Mutating an antibody against a STAS/SEC14 domain protein

The surface this antibody Fv covers is mostly helical, with acidic side chains set among exposed hydrophobic ones and a polar loop alongside. It belongs to a STAS/SEC14 domain-containing protein from Endozoicomonadaceae.

Target: MKTVADVNAIQMRGWPQVELEFVRQASDDEALQWLEDMNGLLARKQPFVMLIHARPNSQFSPEARKALGLWFKEQRANLGQYCLGVARLVDNVEQGQRVVGEKMQAAMPFPMMAVTSVHAANHWLRQQLN

Starting antibody: VH: QVQLLESGAELARPGASVKLSCKASGYTFTNYNMQWVRQRPGQGLEWIGAILIFNGETRYSQKFKGKATLTADTSSSTASMQLSSLASEDSAVYYCARGNFPLLYWGQGTSVTVSS VL: DIQMTQSPSSLSASLGGKVTITCKANQDINHLLAWYQHKPGKGPRLLIYYTILKRSGISSRFSGSGSGRDYSFSISNLEPEDAATYYCLQFKSDPLTFGGGTKLEIK

Co-folded model of the target and the binder:
């Protein structure tokens, strides 16, 4: 098994269910590359859903979080049009309430749901694609 | 490692057409836009347009509509730009660049000279 | 179309000094601005994106700032290799537009 330093900080694969994992804190270059990859998905102009899992200690630097916020502001309309749902994989219900709360859902241009298992995620995301 | 290798220098007469190519390697070609930029002698950089490799959709600066035509061949990982009805003001260095936002990787440039 | 006014167009500075280059947009570009270094015979090199974020391997001597319509780029502790032409690029909307460029000479 590779060490944490040996694996990509951000792992994204699959279509039309995009599976995104934040494994460790990304460098600013890794964050930039991921934003470019997200722009590539949006440029397809086709519906998709996302399953997101953020591991502990995977938050971006303050500068990269600002870039993400600016990116999100610009892509908000495209996300609303093409991203049909986002499932956040969390450890428990309490974490789910913190990361997918009423304020977060109101701020997002797509439906969000916290899930505690991959099976629940897959079930809900398939419903969003139909 | 991402590389963009552009085709060699072109010498053309007014009214002719040329096709410039940009061969990509080191990444999944269909995942990114290819963009084109020119620089005329003594001038700054100008954006020409972009092609979304995934589906072939193109965008052009208004100045270059009708002048430039962008295409891509996924089997050879090659993006191309055809410049038509060449005039002396089309003499420039032309760059391909990979990037959905911003332009991260650039080719080395192709010089096009239009002379009578 | 978003127009970028970059100044100065040329600049001469001493080794170890500091220079600042500005770009002004004719409308708000929401920090969606990059800075490039361009040397003859090579493709442009991305230095800074989203106004402030440096590419890996770019010296801490380079920095960017700004918001709204007004953006700045600075190089401190100038070295001979910094001699180049520098461009801003707005990437908020099509057509993508560059500033007119700033040719930096190190004397």
């Amino acid at each position: 098994m590779k060490t944490v330093a040996d694996v990509n900080a951000i792992q994204m694969r699959g279509w039309p269910q995009v599976e995104l994992e934040f494994v460790r804190q990304a460098s600013d270059d890794e964050a930039l590359q991921w934003l470019e990859d997200m722009n590539g998905l949006l440029a397809r102009k086709q519906p998709f859903v996302m399953l997101i899992h953020a591991r502990p200690n995977s938050q971006f630097s303050p500068e990269a979080r600002k870039a993400l916020g600016l990116w999100f502001k610009e892509q908000r309309a495209n996300l609303g049009q093409y991203c049909l749902g986002v499932a956040r994989l969390v450890d428990n219900v309490e974490q789910g309430q913190r990361v997918v709360g009423e304020k977060m859902q109101a701020a997002m241009p797509f439906p969000m749901m916290a899930v505690t298992s991959v099976h629940a995620a897959n079930h809900w995301l398939r419903q969003q694609l139909n | 490692q991402v590389q963009l290798l552009e085709s060699g220098a072109e010498l053309a007469r007014p009214g002719a057409s040329v096709k410039l190519s940009c061969k990509a390697s080191g990444y999944t070609f269909t995942n990114y836009n290819m963009q084109w930029v020119r620089q005329r002698p003594g001038q700054g950089l100008e954006w020409i347009g972009a092609i979304l490799i995934f589906n072939g959709e193109t965008r052009y600066s208004q100045k270059f509509k009708g002048k430039a035509t962008l295409t891509a061949d996924t089997s050879s990982s090659t993006a191309s730009m055809q410049l038509s009805s060449l005039a002396s003001e089309d003499s420039a260095v032309y760059y391909c660049a990979r990037g959905n936002f911003p332009l991260l990787y650039w080719g080395q440039g192709t010089s096009v000279t239009v002379s009578s | 179309d978003i127009q970028m006014t970059q100044s100065p167009s040329s600049l001469s500075a001493s080794l170890g000094g500091k220079v600042t280059i500005t770009c002004k947009a004719n409308q708000d570009i929401n920090h969606l601005l990059a800075w490039y270094q361009h040397k003859p015979g090579k493709g442009p090199r991305l230095l800074i994106y989203y106004t402030i974020l440096k590419r890996s391997g770019i010296s801490s001597r380079f920095s960017g700032s700004g918001s709204g319509r007004d953006y700045s780029f600075s190089i401190s502790n100038l070295e001979p290799e910094d001699a180049a032409t520098y461009y801003c690029l707005q990437f908020k909307s099509d057509p993508l537009t560059f500033g007119g460029g700033t040719k930096l000479e190190i004397k």

Every structure and outcome here comes from computation, with nothing measured in an assay. Numbering runs sequentially along each chain. Each variant is made from, and compared with, the best design so far, called the incumbent.

1. Heavy-chain N33F replaces a CDR-H1 asparagine that has no consistent target contact. The variant is predicted to be a far better binder and becomes the incumbent. Phe33 rests against target Ala43, probably burying a small hydrophobic spot that asparagine leaves uncovered.

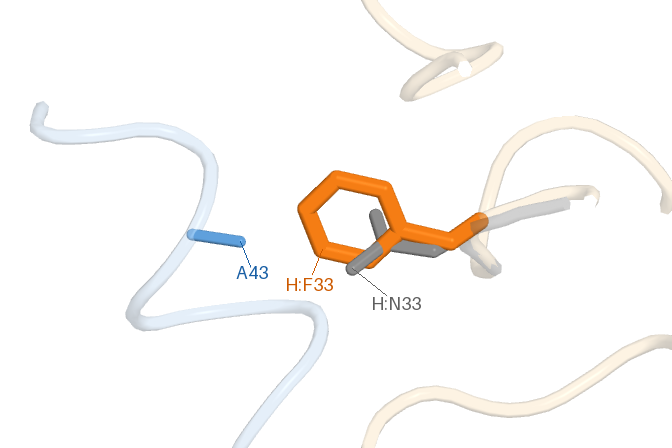
Heavy-chain N33F beside target Ala43, with the old side chain gray, the new one orange and target residues blue. Each close-up shows one of several predicted models, with close polar atoms joined by dashes; some don't hold up in repeat predictions, and the text doesn't count them.

2. Heavy-chain G99R changes a CDR-H3 glycine that grazes target Glu36. The variant shows sharply reduced predicted binding. No reliable pose emerges; despite its complementary charge, arginine may simply be too large here.

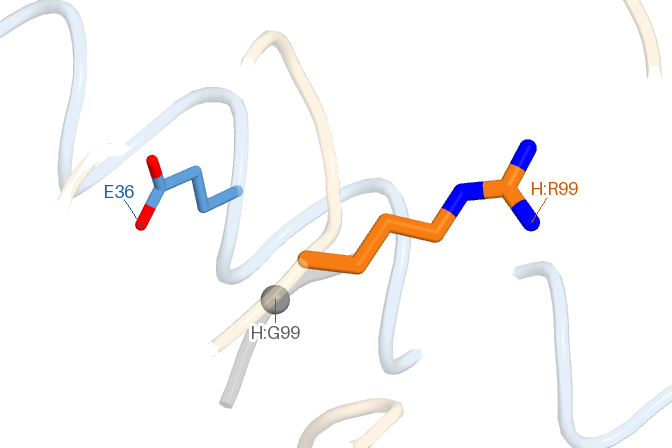
Heavy-chain G99R with target Glu36.

3. Heavy-chain R98P removes a CDR-H3 arginine that hydrogen-bonds to target Gln33 and forms a salt bridge with Glu36. In the model, it performs about on par with the incumbent, which stays. Proline keeps neither interaction, suggesting that they are dispensable or offset by new light-chain contacts.

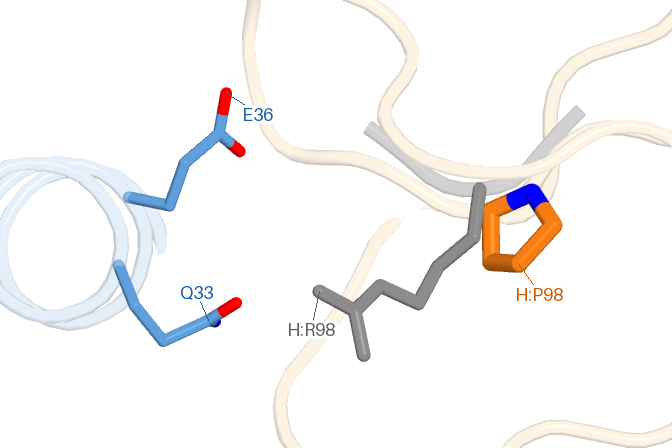
Heavy-chain R98P with target Gln33 and Glu36.

4. Light-chain Y49R alters a framework tyrosine lying against target Leu32. The variant is expected to associate far less readily than the incumbent. Arginine still reaches Leu32 and adds a salt bridge to target Asp29, but heavy-chain Leu104 loses target Leu32 and Glu36. The flat ring may support neighboring packing in a way that a flexible, charged chain cannot.

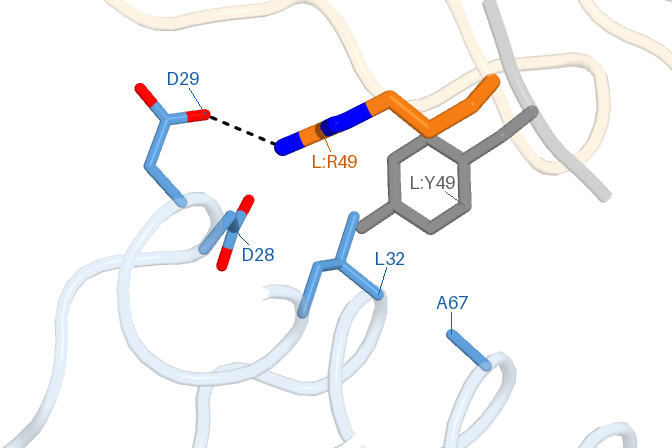
Light-chain Y49R with target Asp28, Asp29, Leu32 and Ala67.

5. Heavy-chain Y32D and L104I come with light-chain S56I. In the incumbent, Tyr32 hydrogen-bonds to target Gln33 and Asp37, Leu104 touches target Leu32 and Glu36, and Ser56 meets target Asp29. The result is a much weaker predicted hit, without a dependable pose. An aspartate facing an acidic helix could be repelled, though no single mutation can be blamed.

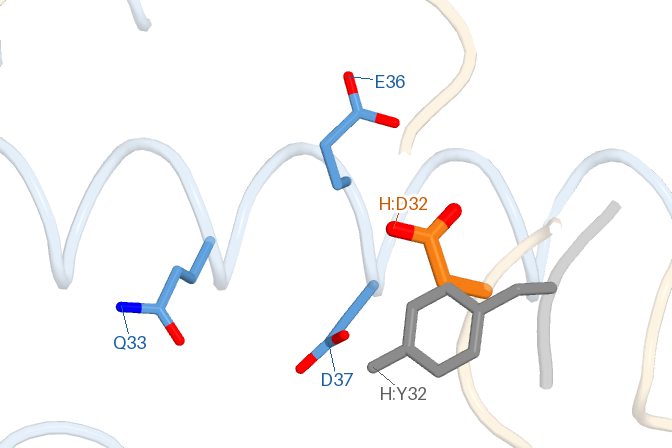
Heavy-chain Y32D with target Gln33, Glu36 and Asp37.

6. Heavy-chain Y32W changes only that CDR-H1 tyrosine, the partner of target Gln33 and Asp37. The variant is modelled as a far worse binder. Tryptophan touches target Gln33 and Glu36 but makes neither hydrogen bond, so a larger ring seems a poor substitute for a well-placed hydroxyl.

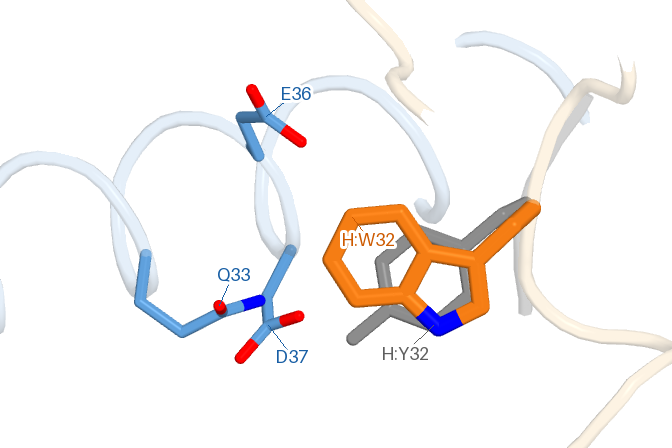
Heavy-chain Y32W with target Gln33, Glu36 and Asp37.

7. Light-chain L53A shortens a CDR-L2 leucine that contacts target Glu63 and Ala67. The variant shows reduced predicted binding. Alanine scarcely reaches either residue, which suggests that leucine's length provides useful packing.

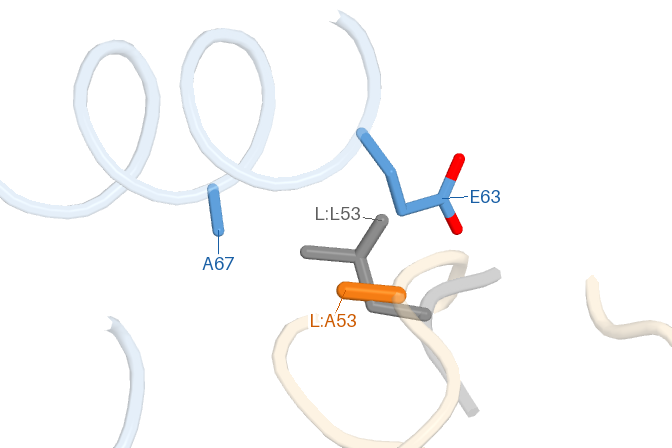
Light-chain L53A with target Glu63 and Ala67.

8. Light-chain Y49H revisits the framework tyrosine on target Leu32. Its computed performance is roughly level with the incumbent's, and tyrosine stays. Histidine preserves the contact, consistent with a flat ring being what this position needs.

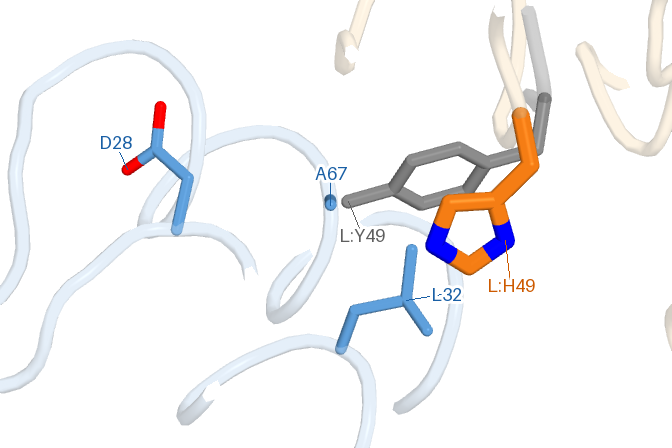
Light-chain Y49H with target Asp28, Leu32 and Ala67.

9. Heavy-chain F54Y adds a hydroxyl to a CDR-H2 ring that leans on target Arg44 and Gln46. The variant is predicted to associate more readily and becomes the incumbent. Tyr54 retains only the Arg44 contact, so the contacts do not explain the gain, though a hydroxyl may suit these polar surroundings.

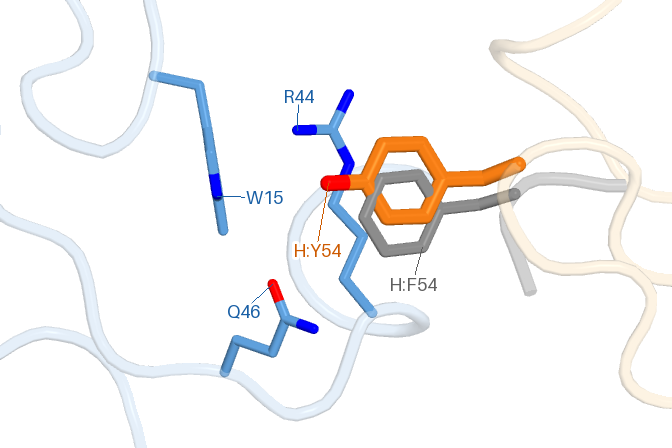
Heavy-chain F54Y with target Trp15, Arg44 and Gln46.

10. Light-chain F91Y makes the same swap in CDR-L3, where phenylalanine brushes target Glu74. This is a comparable hit in the model and is not kept. Tyr91 has no lasting target contact, so its hydroxyl apparently adds little.

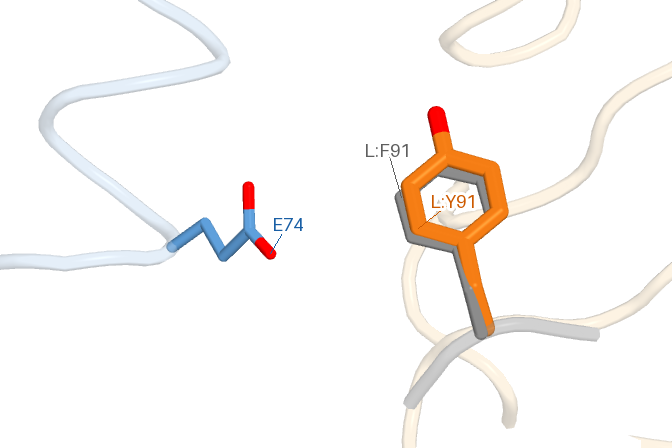
Light-chain F91Y with target Glu74.

11. Heavy-chain Y54F and Y105L join light-chain L32Y. The outgoing residues respectively touch target Arg44, skim Gln33 and contact Glu74. The variant is predicted to be a far worse binder. Phe54 keeps its contact, Leu105 has no steady partner, and light-chain Tyr32 hydrogen-bonds to the backbone of target Leu70. The pose shifts, and heavy-chain Phe101 loses target Leu32 and Glu36. Undoing F54Y and adding bulk in CDR-L1 may both contribute.

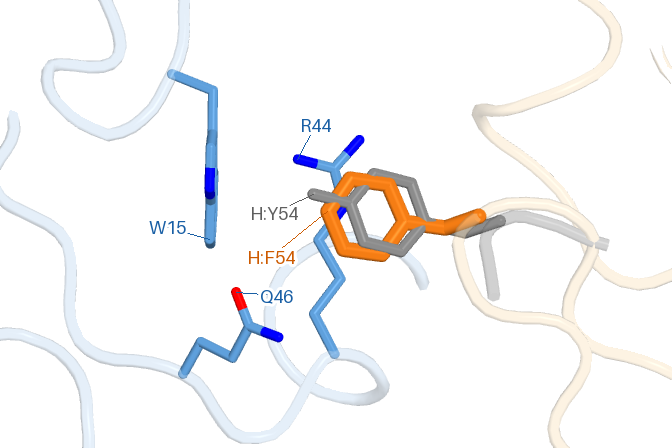
Heavy-chain Y54F with target Trp15, Arg44 and Gln46.

12. Heavy-chain L52F and F101G accompany light-chain I52F. Beforehand, Leu52 touches target Ala43, Phe101 lies on target Leu32 and Glu36, and Ile52 just reaches target Lys66. The variant shows improved predicted binding, and all three mutations carry forward. Heavy-chain Phe52 covers target Gly40, Ala43 and Arg44, light-chain Phe52 covers target Glu63, Lys66 and Leu70, and Gly101 only grazes target Asn39. Broader aromatic packing plausibly helps, but the contributions cannot be separated.

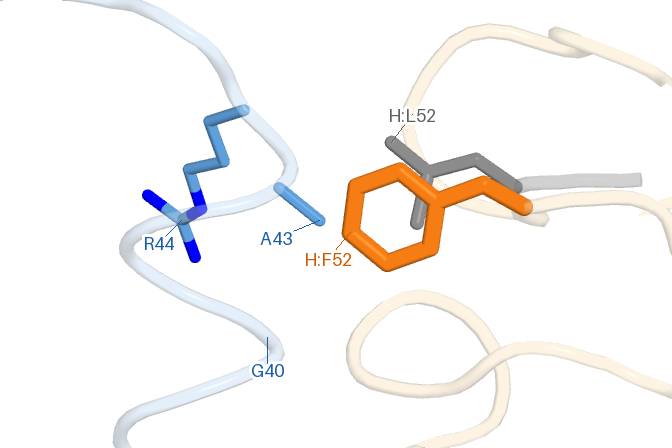
Heavy-chain L52F with target Gly40, Ala43 and Arg44.

13. Heavy-chain G99A adds a methyl to the glycine near target Glu36. The variant is expected to perform on par with the incumbent, so glycine stays. Alanine also makes only marginal contact and seems small enough to be tolerated.

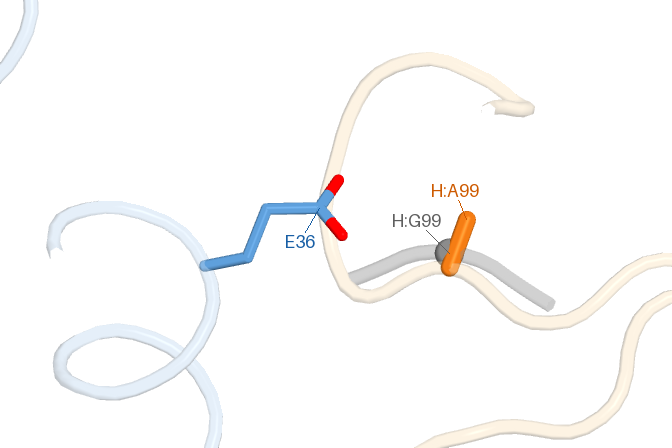
Heavy-chain G99A with target Glu36.

14. Heavy-chain G99K is combined with light-chain N30Y and L32R. The glycine skims target Glu36, the asparagine touches target Lys73 and hydrogen-bonds to Glu74, and the leucine also meets Glu74. The variant is predicted to associate far less readily, and its pose is uncertain. Lysine may crowd CDR-H3, as suspected for arginine, but either CDR-L1 mutation could also be responsible.

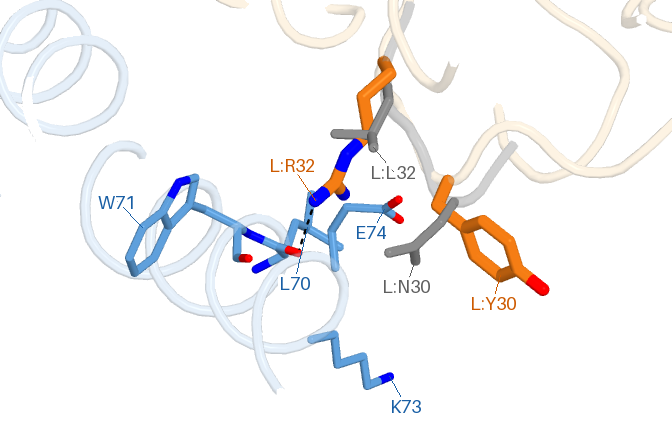
Light-chain L32R and N30Y with target Leu70, Trp71, Lys73 and Glu74.

15. Heavy-chain F52S removes the CDR-H2 ring spanning target Gly40, Ala43 and Arg44. The model makes this a weaker hit than the incumbent. Serine holds none of those contacts, supporting the idea that this patch favors a large hydrophobic side chain.

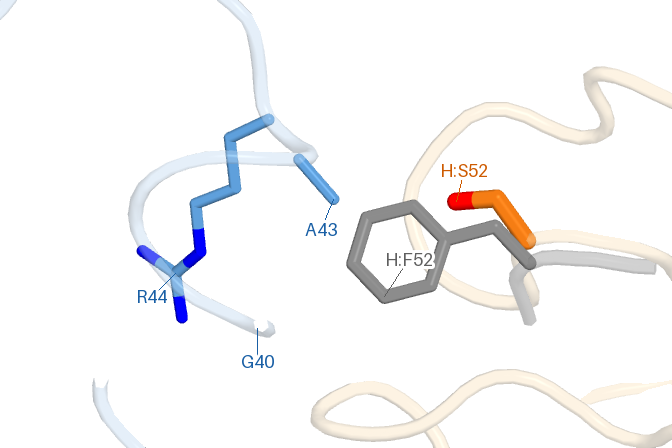
Heavy-chain F52S with target Gly40, Ala43 and Arg44.

16. Heavy-chain Y105F takes the hydroxyl off a CDR-H3 tyrosine that hardly reaches target Gln33. The variant is predicted to be about as good a binder as the incumbent and is not adopted. Phenylalanine is equally peripheral, so the hydroxyl probably matters little.

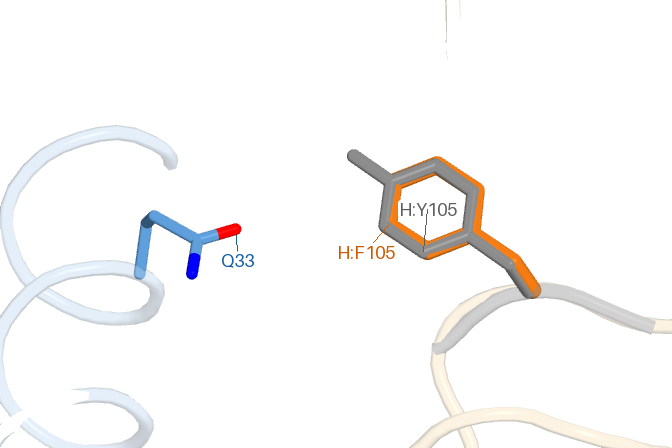
Heavy-chain Y105F with target Gln33.

17. Light-chain L53E replaces the CDR-L2 leucine, which now rests on target Asp28 and Glu63. The variant shows reduced computed binding. Glutamate still touches Glu63 but brings its negative charge close to Asp28, and neighboring light-chain residues lose contacts. Repulsion is a likely cause.

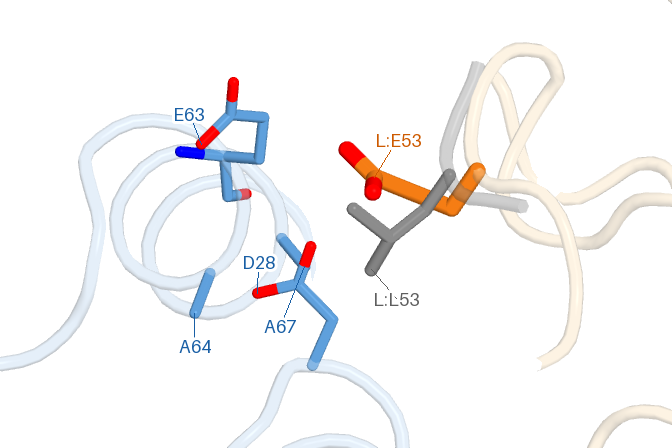
Light-chain L53E with target Asp28, Glu63, Ala64 and Ala67.

The best design overall is variant 12, carrying heavy-chain N33F, L52F, F54Y and F101G with light-chain I52F. It is predicted to bind far better than the starting antibody, and its interface is modelled with confidence.

Final antibody: VH: QVQLLESGAELARPGASVKLSCKASGYTFTNYFMQWVRQRPGQGLEWIGAIFIYNGETRYSQKFKGKATLTADTSSSTASMQLSSLASEDSAVYYCARGNGPLLYWGQGTSVTVSS VL: DIQMTQSPSSLSASLGGKVTITCKANQDINHLLAWYQHKPGKGPRLLIYYTFLKRSGISSRFSGSGSGRDYSFSISNLEPEDAATYYCLQFKSDPLTFGGGTKLEIK

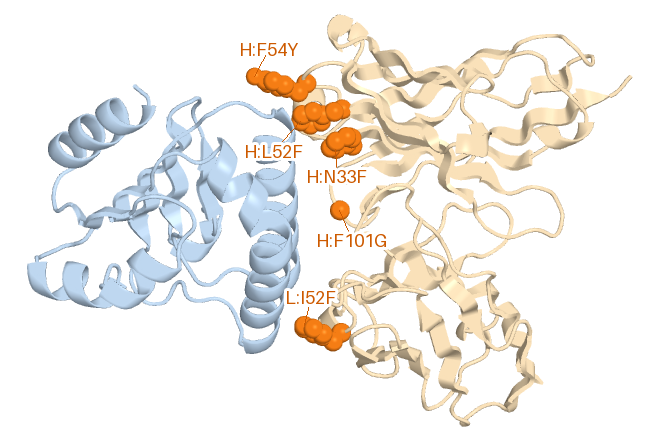
The final complex, with the target pale blue, the antibody pale orange and side chains that differ from the start as orange spheres.

The predictions favor aromatic cover around target Ala43 and Arg44: phenylalanine at heavy-chain 33 and 52, and tyrosine at 54. Along the acidic helix, they favor heavy-chain Tyr32 hydrogen-bonding to target Gln33 and Asp37, with glycine or alanine at heavy-chain 99. In the light chain, they prefer a flat ring at 49, against target Leu32, and a hydrophobic side chain of leucine's size at 53. Light-chain Tyr50 and Phe52 cover the area around target Leu70, although neither is tested alone.

The changes to avoid, by these predictions, are long basic side chains at heavy-chain 99, tryptophan at heavy-chain 32, small residues at heavy-chain 52 or light-chain 53, and an acid beside target Asp28. Opposite charge is not enough on this acidic surface: arginine at light-chain 49 gains a salt bridge yet fares much worse in the model than either ring.